Designing a minibinder against telomeric repeat-binding factor 2

A phenylalanine sits in a loop of the target, telomeric repeat-binding factor 2, at a site rich in tyrosines and acidic residues. A helical, 67-residue binder lies against these loops.

Target: MKKKILSMLLVGTMALSMTACGSGKESGVSEAEYDKVVKERDQYKEELEEIKKKEEESKETKEFKVGETWEVDGKFKVTVNSVIATDYRNQFDESNPAAVYVINYTYENIGLKEDLYVNFESKVVDNAGKVASSYPGDTEKYPESVPTGAFCEAEVTIGVENAGSFKDYVSIYDDDYNEYSAIFNLEVQ

Starting binder: NILEKIIKEAVKPLNLDDKEKEQLYNYLKHKVYKVFYKKGGGVDPEVYIKYIIDNADKILIKIEKKQ

Co-folded model of the target and the binder:
């Protein structure tokens, strides 16, 4: 779409061919036709600048705490509802985390045409800056893909080597493949 | 869903008590979802089957050591 708009602007500009002031029969382009093409070119330039500005704003990473909602207008919203520490341990998992946290969160597909799936377990950094991983917990609230207008409440379980607060990095793509990123600064309530 | 049924049927005949079966089910489900992490949903059964085939001996060794 952006390339088509730019191509139309270039074609319109080239088609004007600045041959003469609008009084000559040889010009082939009236002053009114020239003014129309220039106005359309300027409108396209303004539209491109607005698109560029929105792209820069969409790339800005925002930070949230438990209870705060990350919303991208007209597209989606995500909220971490609670963070709870658990004594649950799985005998088949050989890791020995210092703490295991259950993250309860909700996401809503407000206006994306594609189904929305939000995962809180893929990119977690613990209190000492060490990458943490998902843990095989005992929750039954799994994240699911949701269509436009639907929401999902989900739980994921994380094991950390260093107990305390942690950061959860979340990325969501819209229908045009623009990436939106947020950092959730999380701790037990 | 179909993958959770497959995992339950794979765990069912094992010589484990109910709590051990529940924990093995949760562990395998966790591993399957970790492999099938995708934007927009859907779990491909072929990827799950490949994971089980590729890791079957590791899973069985863990089960035997627990007994």
């Amino acid at each position: 779409m952006k390339k088509k708009i730019l191509s139309m602007l270039l074609v319109g500009t080239m088609a004007l061919s600045m041959t003469a002031c609008g009084s000559g029969k040889e010009s082939g382009v009236s002053e009114a036709e020239y003014d129309k093409v220039v106005k359309e070119r300027d409108q396209y330039k303004e539209e491109l600048e607005e698109i560029k500005k929105k792209e820069e704003e969409s790339k800005e990473t925002k930070e949230f705490k438990v209870g705060e909602t990350w919303e991208v207008d007209g597209k989606f919203k995500v909220t971490v509802n609670s963070v709870i520490a658990t004594d649950y341990r799985n005998q088949f998992d050989e890791s020995n985390p210092a703490a295991v946290y259950v993250i309860n969160y909700t996401y809503e597909n407000i206006g994306l045409k594609e189904d929305l799936y939000v995962n809180f377990e893929s990119k977690v950094v613990d209190n000492a800056g060490k990458v943490a991983s998902s843990y095989p917990g005992d929750t039954e609230k799994y994240p699911e893909s949701v269509p436009t207008g639907a929401f999902c409440e989900a739980e994921v379980t994380i094991g950390v080597e260093n107990a305390g607060s942690f950061k959860d990095y979340v990325s969501i793509y819209d229908d045009d493949y623009n990436e939106y990123s947020a950092i959730f600064n999380l701790e037990v309530q | 869903n179909i993958l959770e049924k497959i995992i339950k049927e794979a765990v069912k005949p094992l010589n484990l008590d109910d709590k051990e079966k529940e924990q093995l089910y949760n562990y395998l489900k966790h591993k399957v979802y970790k492999v099938f992490y995708k934007k927009g949903g859907g779990v491909d059964p072929e990827v799950y089957i490949k994971y089980i085939i590729d890791n079957a001996d590791k899973i069985l060794i863990k089960i035997e050591k627990k007994q």

All structures and outcomes here are model predictions, and experiments might disagree. Each step mutates the incumbent, the best binder so far, and is compared with it.

1. Problem: How do histidine 30 to phenylalanine and glutamate 46 to aspartate affect binding? Solution: Computed binding is essentially unchanged, so the incumbent stays. Either ring at 30, in helix 2, rests against target Ser134, Tyr135 and Pro136. Position 46 makes no lasting contact, and binder Lys29 loses its hydrogen bond to target Tyr142.

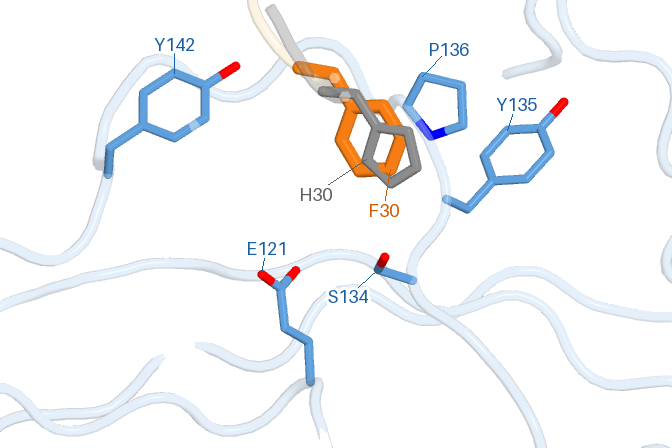
Histidine 30 to phenylalanine near target Ser134, Tyr135 and Pro136, with the old side chain gray, the new orange and the target blue. Dashes in these pictures mark polar contacts in a single prediction; some don't hold up in repeat predictions, and the text doesn't count them.

2. Problem: What follows from lysine 29 to tyrosine, tyrosine 37 to serine, lysine 38 to tyrosine and glycine 42 to serine? Solution: The variant is far less likely to bind, by the model, and is dropped. Lys29 and Tyr37 previously met target Tyr142 and Tyr117, respectively. No reliable pose emerges to explain the loss.

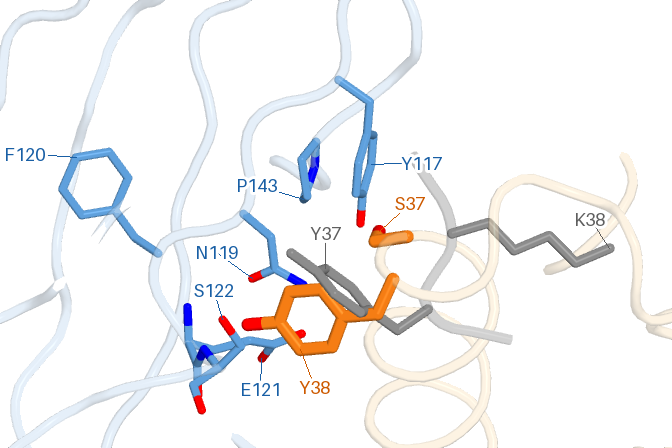
Tyrosine 37 to serine and lysine 38 to tyrosine, overlaid on the earlier pose near target Tyr117 and Asn119.

3. Problem: What about glutamine 23 to valine with glycine 42 to serine? Solution: Computed binding goes down, the pose is uncertain, and the incumbent stays. Gln23, in helix 2, hydrogen-bonds to target Arg89, Asn90 and Gln91. Valine's side chain cannot form such bonds, a plausible cost, though the loop mutation at 42 may contribute.

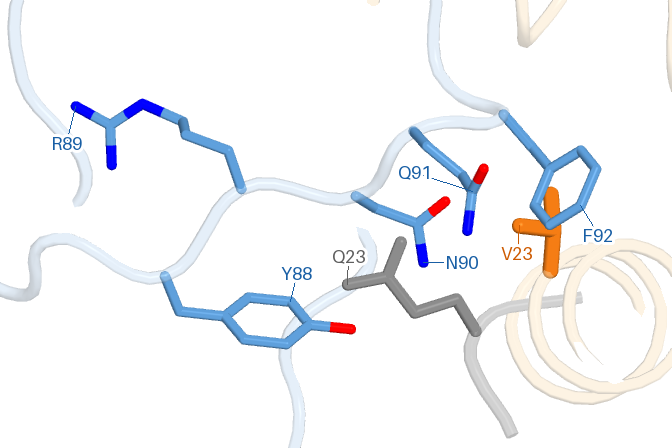
Glutamine 23 to valine, overlaid on the earlier pose beside target Arg89, Asn90 and Gln91.

4. Problem: How does the binder fare with glutamate 20 to leucine and glutamine 23 to aspartate? Solution: It is predicted to bind more tightly and becomes the incumbent. In a shifted pose, Leu20 packs against target Gln91 and Phe92, which glutamate only grazed. Asp23 keeps hydrogen bonds to target Asn90 and Gln91, trading Arg89 for Tyr88. Nonpolar cover beside a polar anchor probably suits this loop.

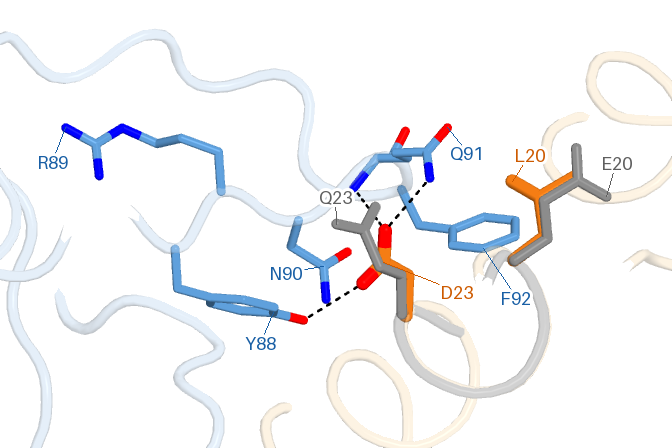
Glutamate 20 to leucine and glutamine 23 to aspartate, superposed near target Tyr88, Gln91 and Phe92.

5. Problem: What comes of leucine 24 to tyrosine and glutamate 64 to tryptophan? Solution: The calculation disfavors the pair, which is discarded. Tyr24 meets target Phe92 as leucine did, and Trp64 finds no partner. The binder shifts, perhaps to fit the added bulk: Ile63 reaches Phe92, but Lys62 loses its bond to that residue's backbone and Lys66 its packing.

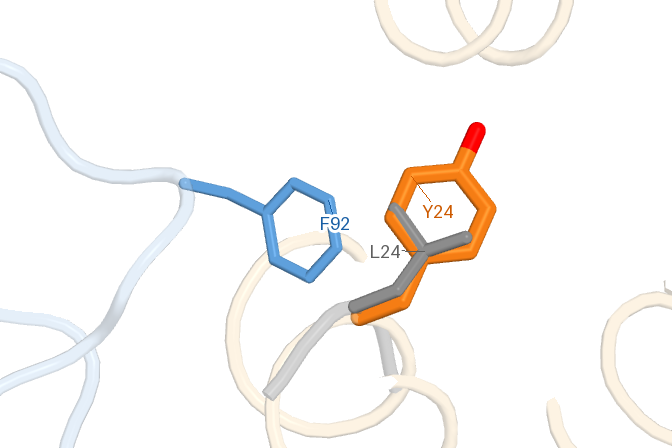
Leucine 24 to tyrosine beside target Phe92.

6. Problem: What is the effect of lysine 19 to histidine, proline 45 to alanine, lysine 62 to proline and glutamate 64 to arginine? Solution: The set is predicted to impair binding and is not kept. Lys62's hydrogen bond to target Phe92 and salt bridge with target Glu94 vanish, and proline may distort helix 3. The other three positions had only glancing contacts.

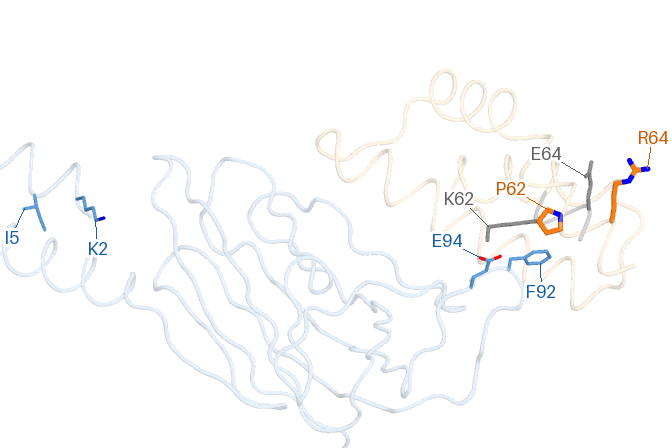
Lysine 62 to proline and glutamate 64 to arginine, with target Phe92 and Glu94.

7. Problem: How do lysine 5 to arginine, lysine 34 to glutamate, isoleucine 63 to leucine and glutamate 64 to valine fare? Solution: Computed binding falls, leaving the incumbent in place. Position 63 moves from target Ile5 to Phe92, while the other three contribute little contact. As in step 5, the shift costs binder Lys62 and Lys66 their hold on Phe92, which may matter.

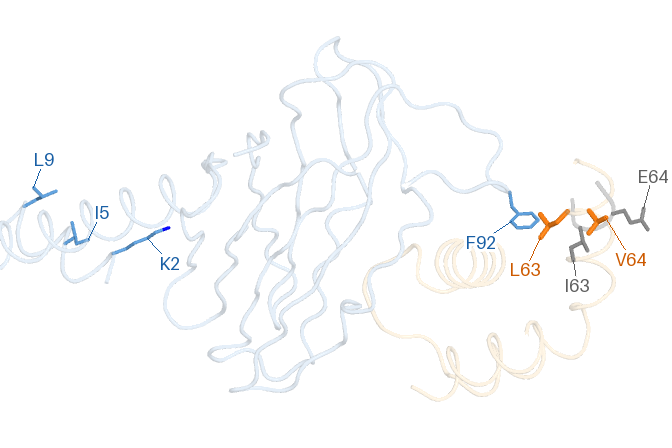
Isoleucine 63 to leucine and glutamate 64 to valine, with target Ile5 and Phe92.

8. Problem: What happens with asparagine 26 to glycine and glutamate 64 to glycine? Solution: Binding is predicted to be far weaker, with no dependable pose, and both are rejected. Asn26 bridged two target loops, hydrogen-bonding to Tyr88 and touching Asp138. Glycine offers no side chain for this, and both glycines may loosen their helices.

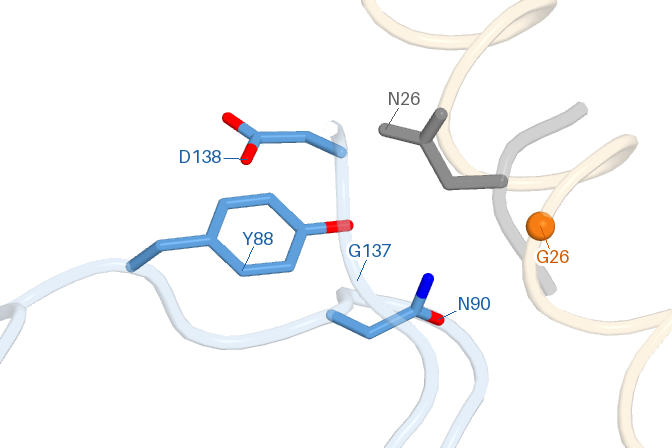
Asparagine 26 to glycine near target Tyr88 and Asp138.

9. Problem: What results from glutamate 4 to methionine, tyrosine 37 to glycine, isoleucine 49 to arginine and isoleucine 59 to glycine? Solution: The calculation favors this variant, the new incumbent. Met4 packs against target Tyr142, and a shift brings binder Ile63 onto target Gln91 and Phe92. Yet position 37 gives up target Tyr117, Asn119 and Glu121, and 49 gives up Leu10 and Thr13, while Gly59 merely brushes Phe92. These mixed changes do not clearly explain the gain.

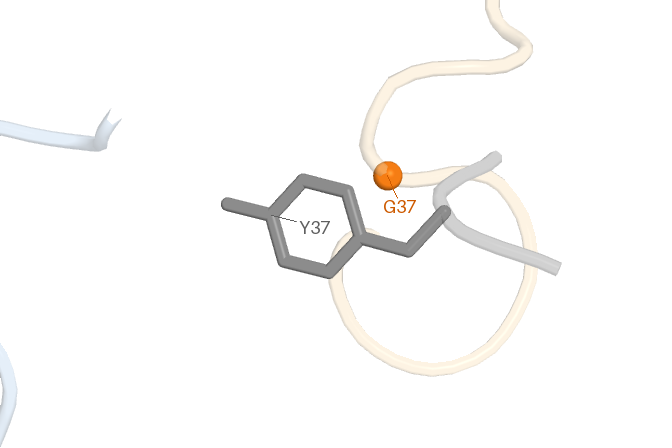
Tyrosine 37 to glycine in superposition, with no target residue near enough to draw.

10. Problem: What do histidine 30 to phenylalanine and tyrosine 33 to histidine do? Solution: They are predicted to improve binding and are carried forward. Phe30 keeps the packing on target Ser134 through Pro136 but loses a hydrogen bond. Where Tyr33 touched only target Tyr142, His33 also meets Pro143 and hydrogen-bonds to Tyr117. Binder Lys38 gains a backbone bond to target Ser145. Step 1 hints that His33 matters more, though the background differs.

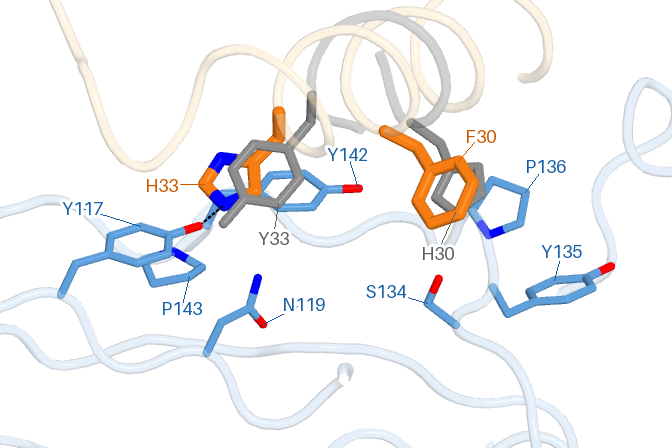
Histidine 30 to phenylalanine and tyrosine 33 to histidine among target Tyr117, Tyr135, Pro136 and Tyr142.

11. Problem: How about lysine 38 to proline with isoleucine 63 to valine? Solution: The variant is less likely to bind, by the model, and is set aside. Pro38 still touches target Tyr117 but loses the backbone bond to Ser145, perhaps by constraining helix 2. The shorter Val63 keeps target Phe92 but loses Gln91.

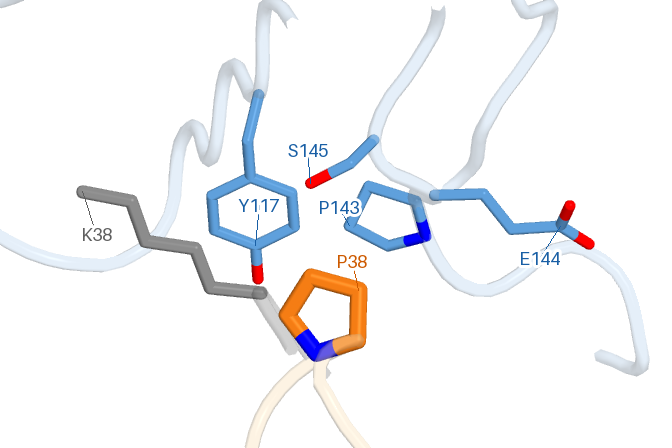
Lysine 38 to proline near target Tyr117 and Ser145.

12. Problem: What follows from phenylalanine 30 to leucine and lysine 38 to isoleucine? Solution: Computed binding drops, so neither is kept. Leu30 retains the same partners, though a flat ring may fit them better. Ile38 lacks the bond to target Ser145, and binder His33 and Lys34 lose theirs to target Tyr117 and Ser134.

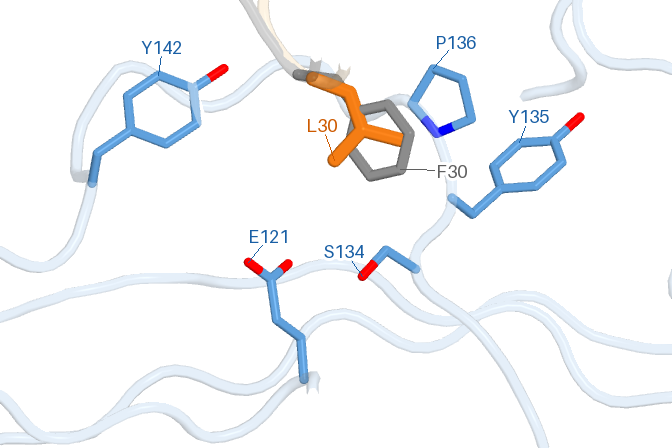
Phenylalanine 30 to leucine beside target Tyr135 and Pro136.

13. Problem: What is the effect of lysine 38 to proline with tyrosine 51 to isoleucine? Solution: Weaker binding is predicted, and the incumbent stands. Pro38 adds contact with target Glu144 but again loses the Ser145 bond, a suspect shared with steps 11 and 12. Position 51 stays clear of the target, while binder Glu22 nears the like-charged target Asp138.

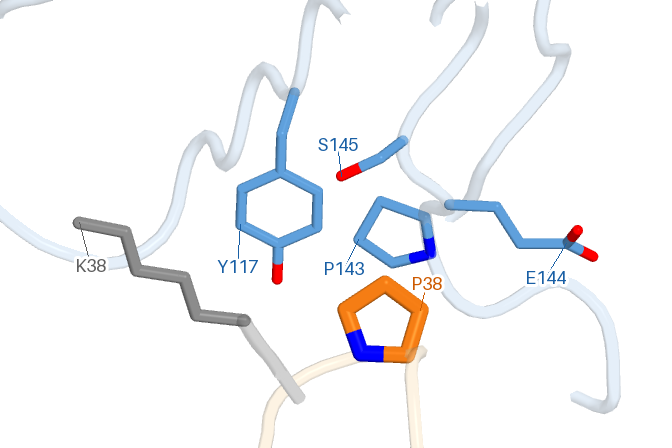
Lysine 38 to proline, superposed near target Tyr117, Glu144 and Ser145.

14. Problem: What comes of lysine 19 to tyrosine, phenylalanine 30 to leucine, lysine 34 to glutamate and lysine 62 to proline? Solution: The set is disfavored by the calculation and dropped. Tyr19 finds no partner, Leu30 keeps its neighbors, Glu34 loses the bond to target Ser134, and Pro62 swaps target Glu94 for Phe92. Removing three lysines may also suit this acidic site poorly.

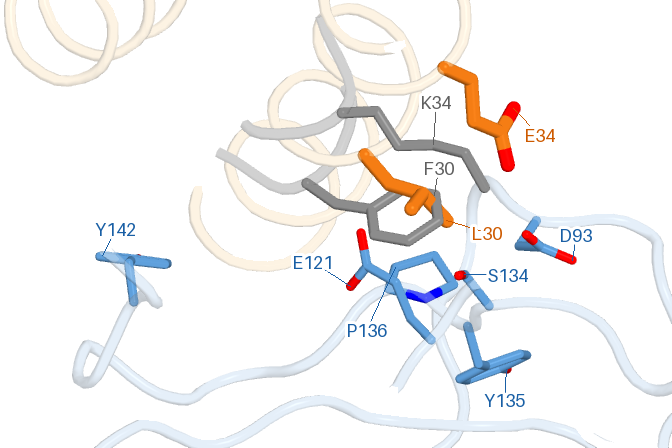
Phenylalanine 30 to leucine and lysine 34 to glutamate near target Ser134 and Pro136.

15. Problem: How does the binder fare with aspartate 23 to valine and histidine 33 to methionine? Solution: Computed binding goes down sharply, and the incumbent remains. Val23 keeps the backbone bond to target Asn90 but loses the bonds to Tyr88 and Gln91. Met33 abandons target Tyr117, Tyr142 and Pro143. Losing polar anchors at both ends of the site probably explains the fall.

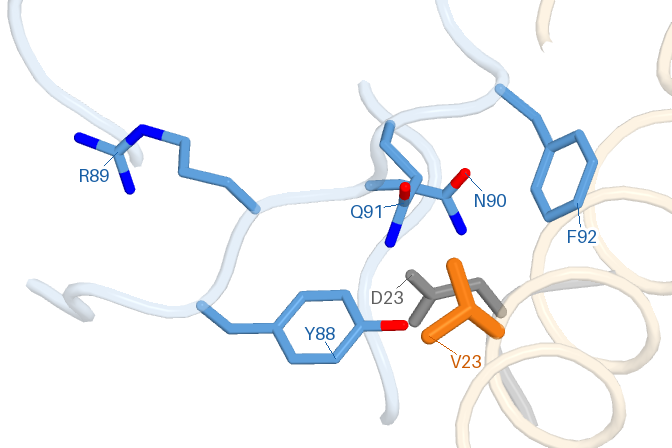
Aspartate 23 to valine beside target Tyr88, Asn90 and Gln91.

The best design combines steps 4, 9 and 10, and is predicted to bind far more tightly than the start.

Final binder: NILMKIIKEAVKPLNLDDKLKEDLYNYLKFKVHKVFGKKGGGVDPEVYRKYIIDNADKGLIKIEKKQ

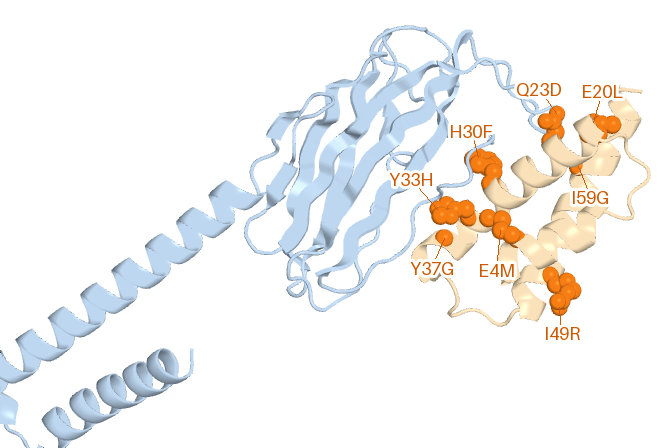
The final complex, with the target pale blue, the binder pale orange and mutated side chains as orange spheres.

Since mutations came in groups, each position's role is an inference. The predictions favor a binder whose helix 2 spans the target's loops, with Leu20, Leu24 and Tyr27 surrounding target Phe92, helped by Ile63 from helix 3. They favor hydrogen-bonding side chains at 23 and 26 for target Tyr88 and Gln91, a ring at 30 against target Tyr135 and Pro136, and histidine at 33 for target Tyr117. Lysines at 29, 34, 38 and 62 meet target Glu140, Ser134, Ser145 and Glu94, respectively. The calculation disfavors variants carrying valine at 23, glycine at 26, leucine at 30, glutamate at 34, or proline at 38 or 62.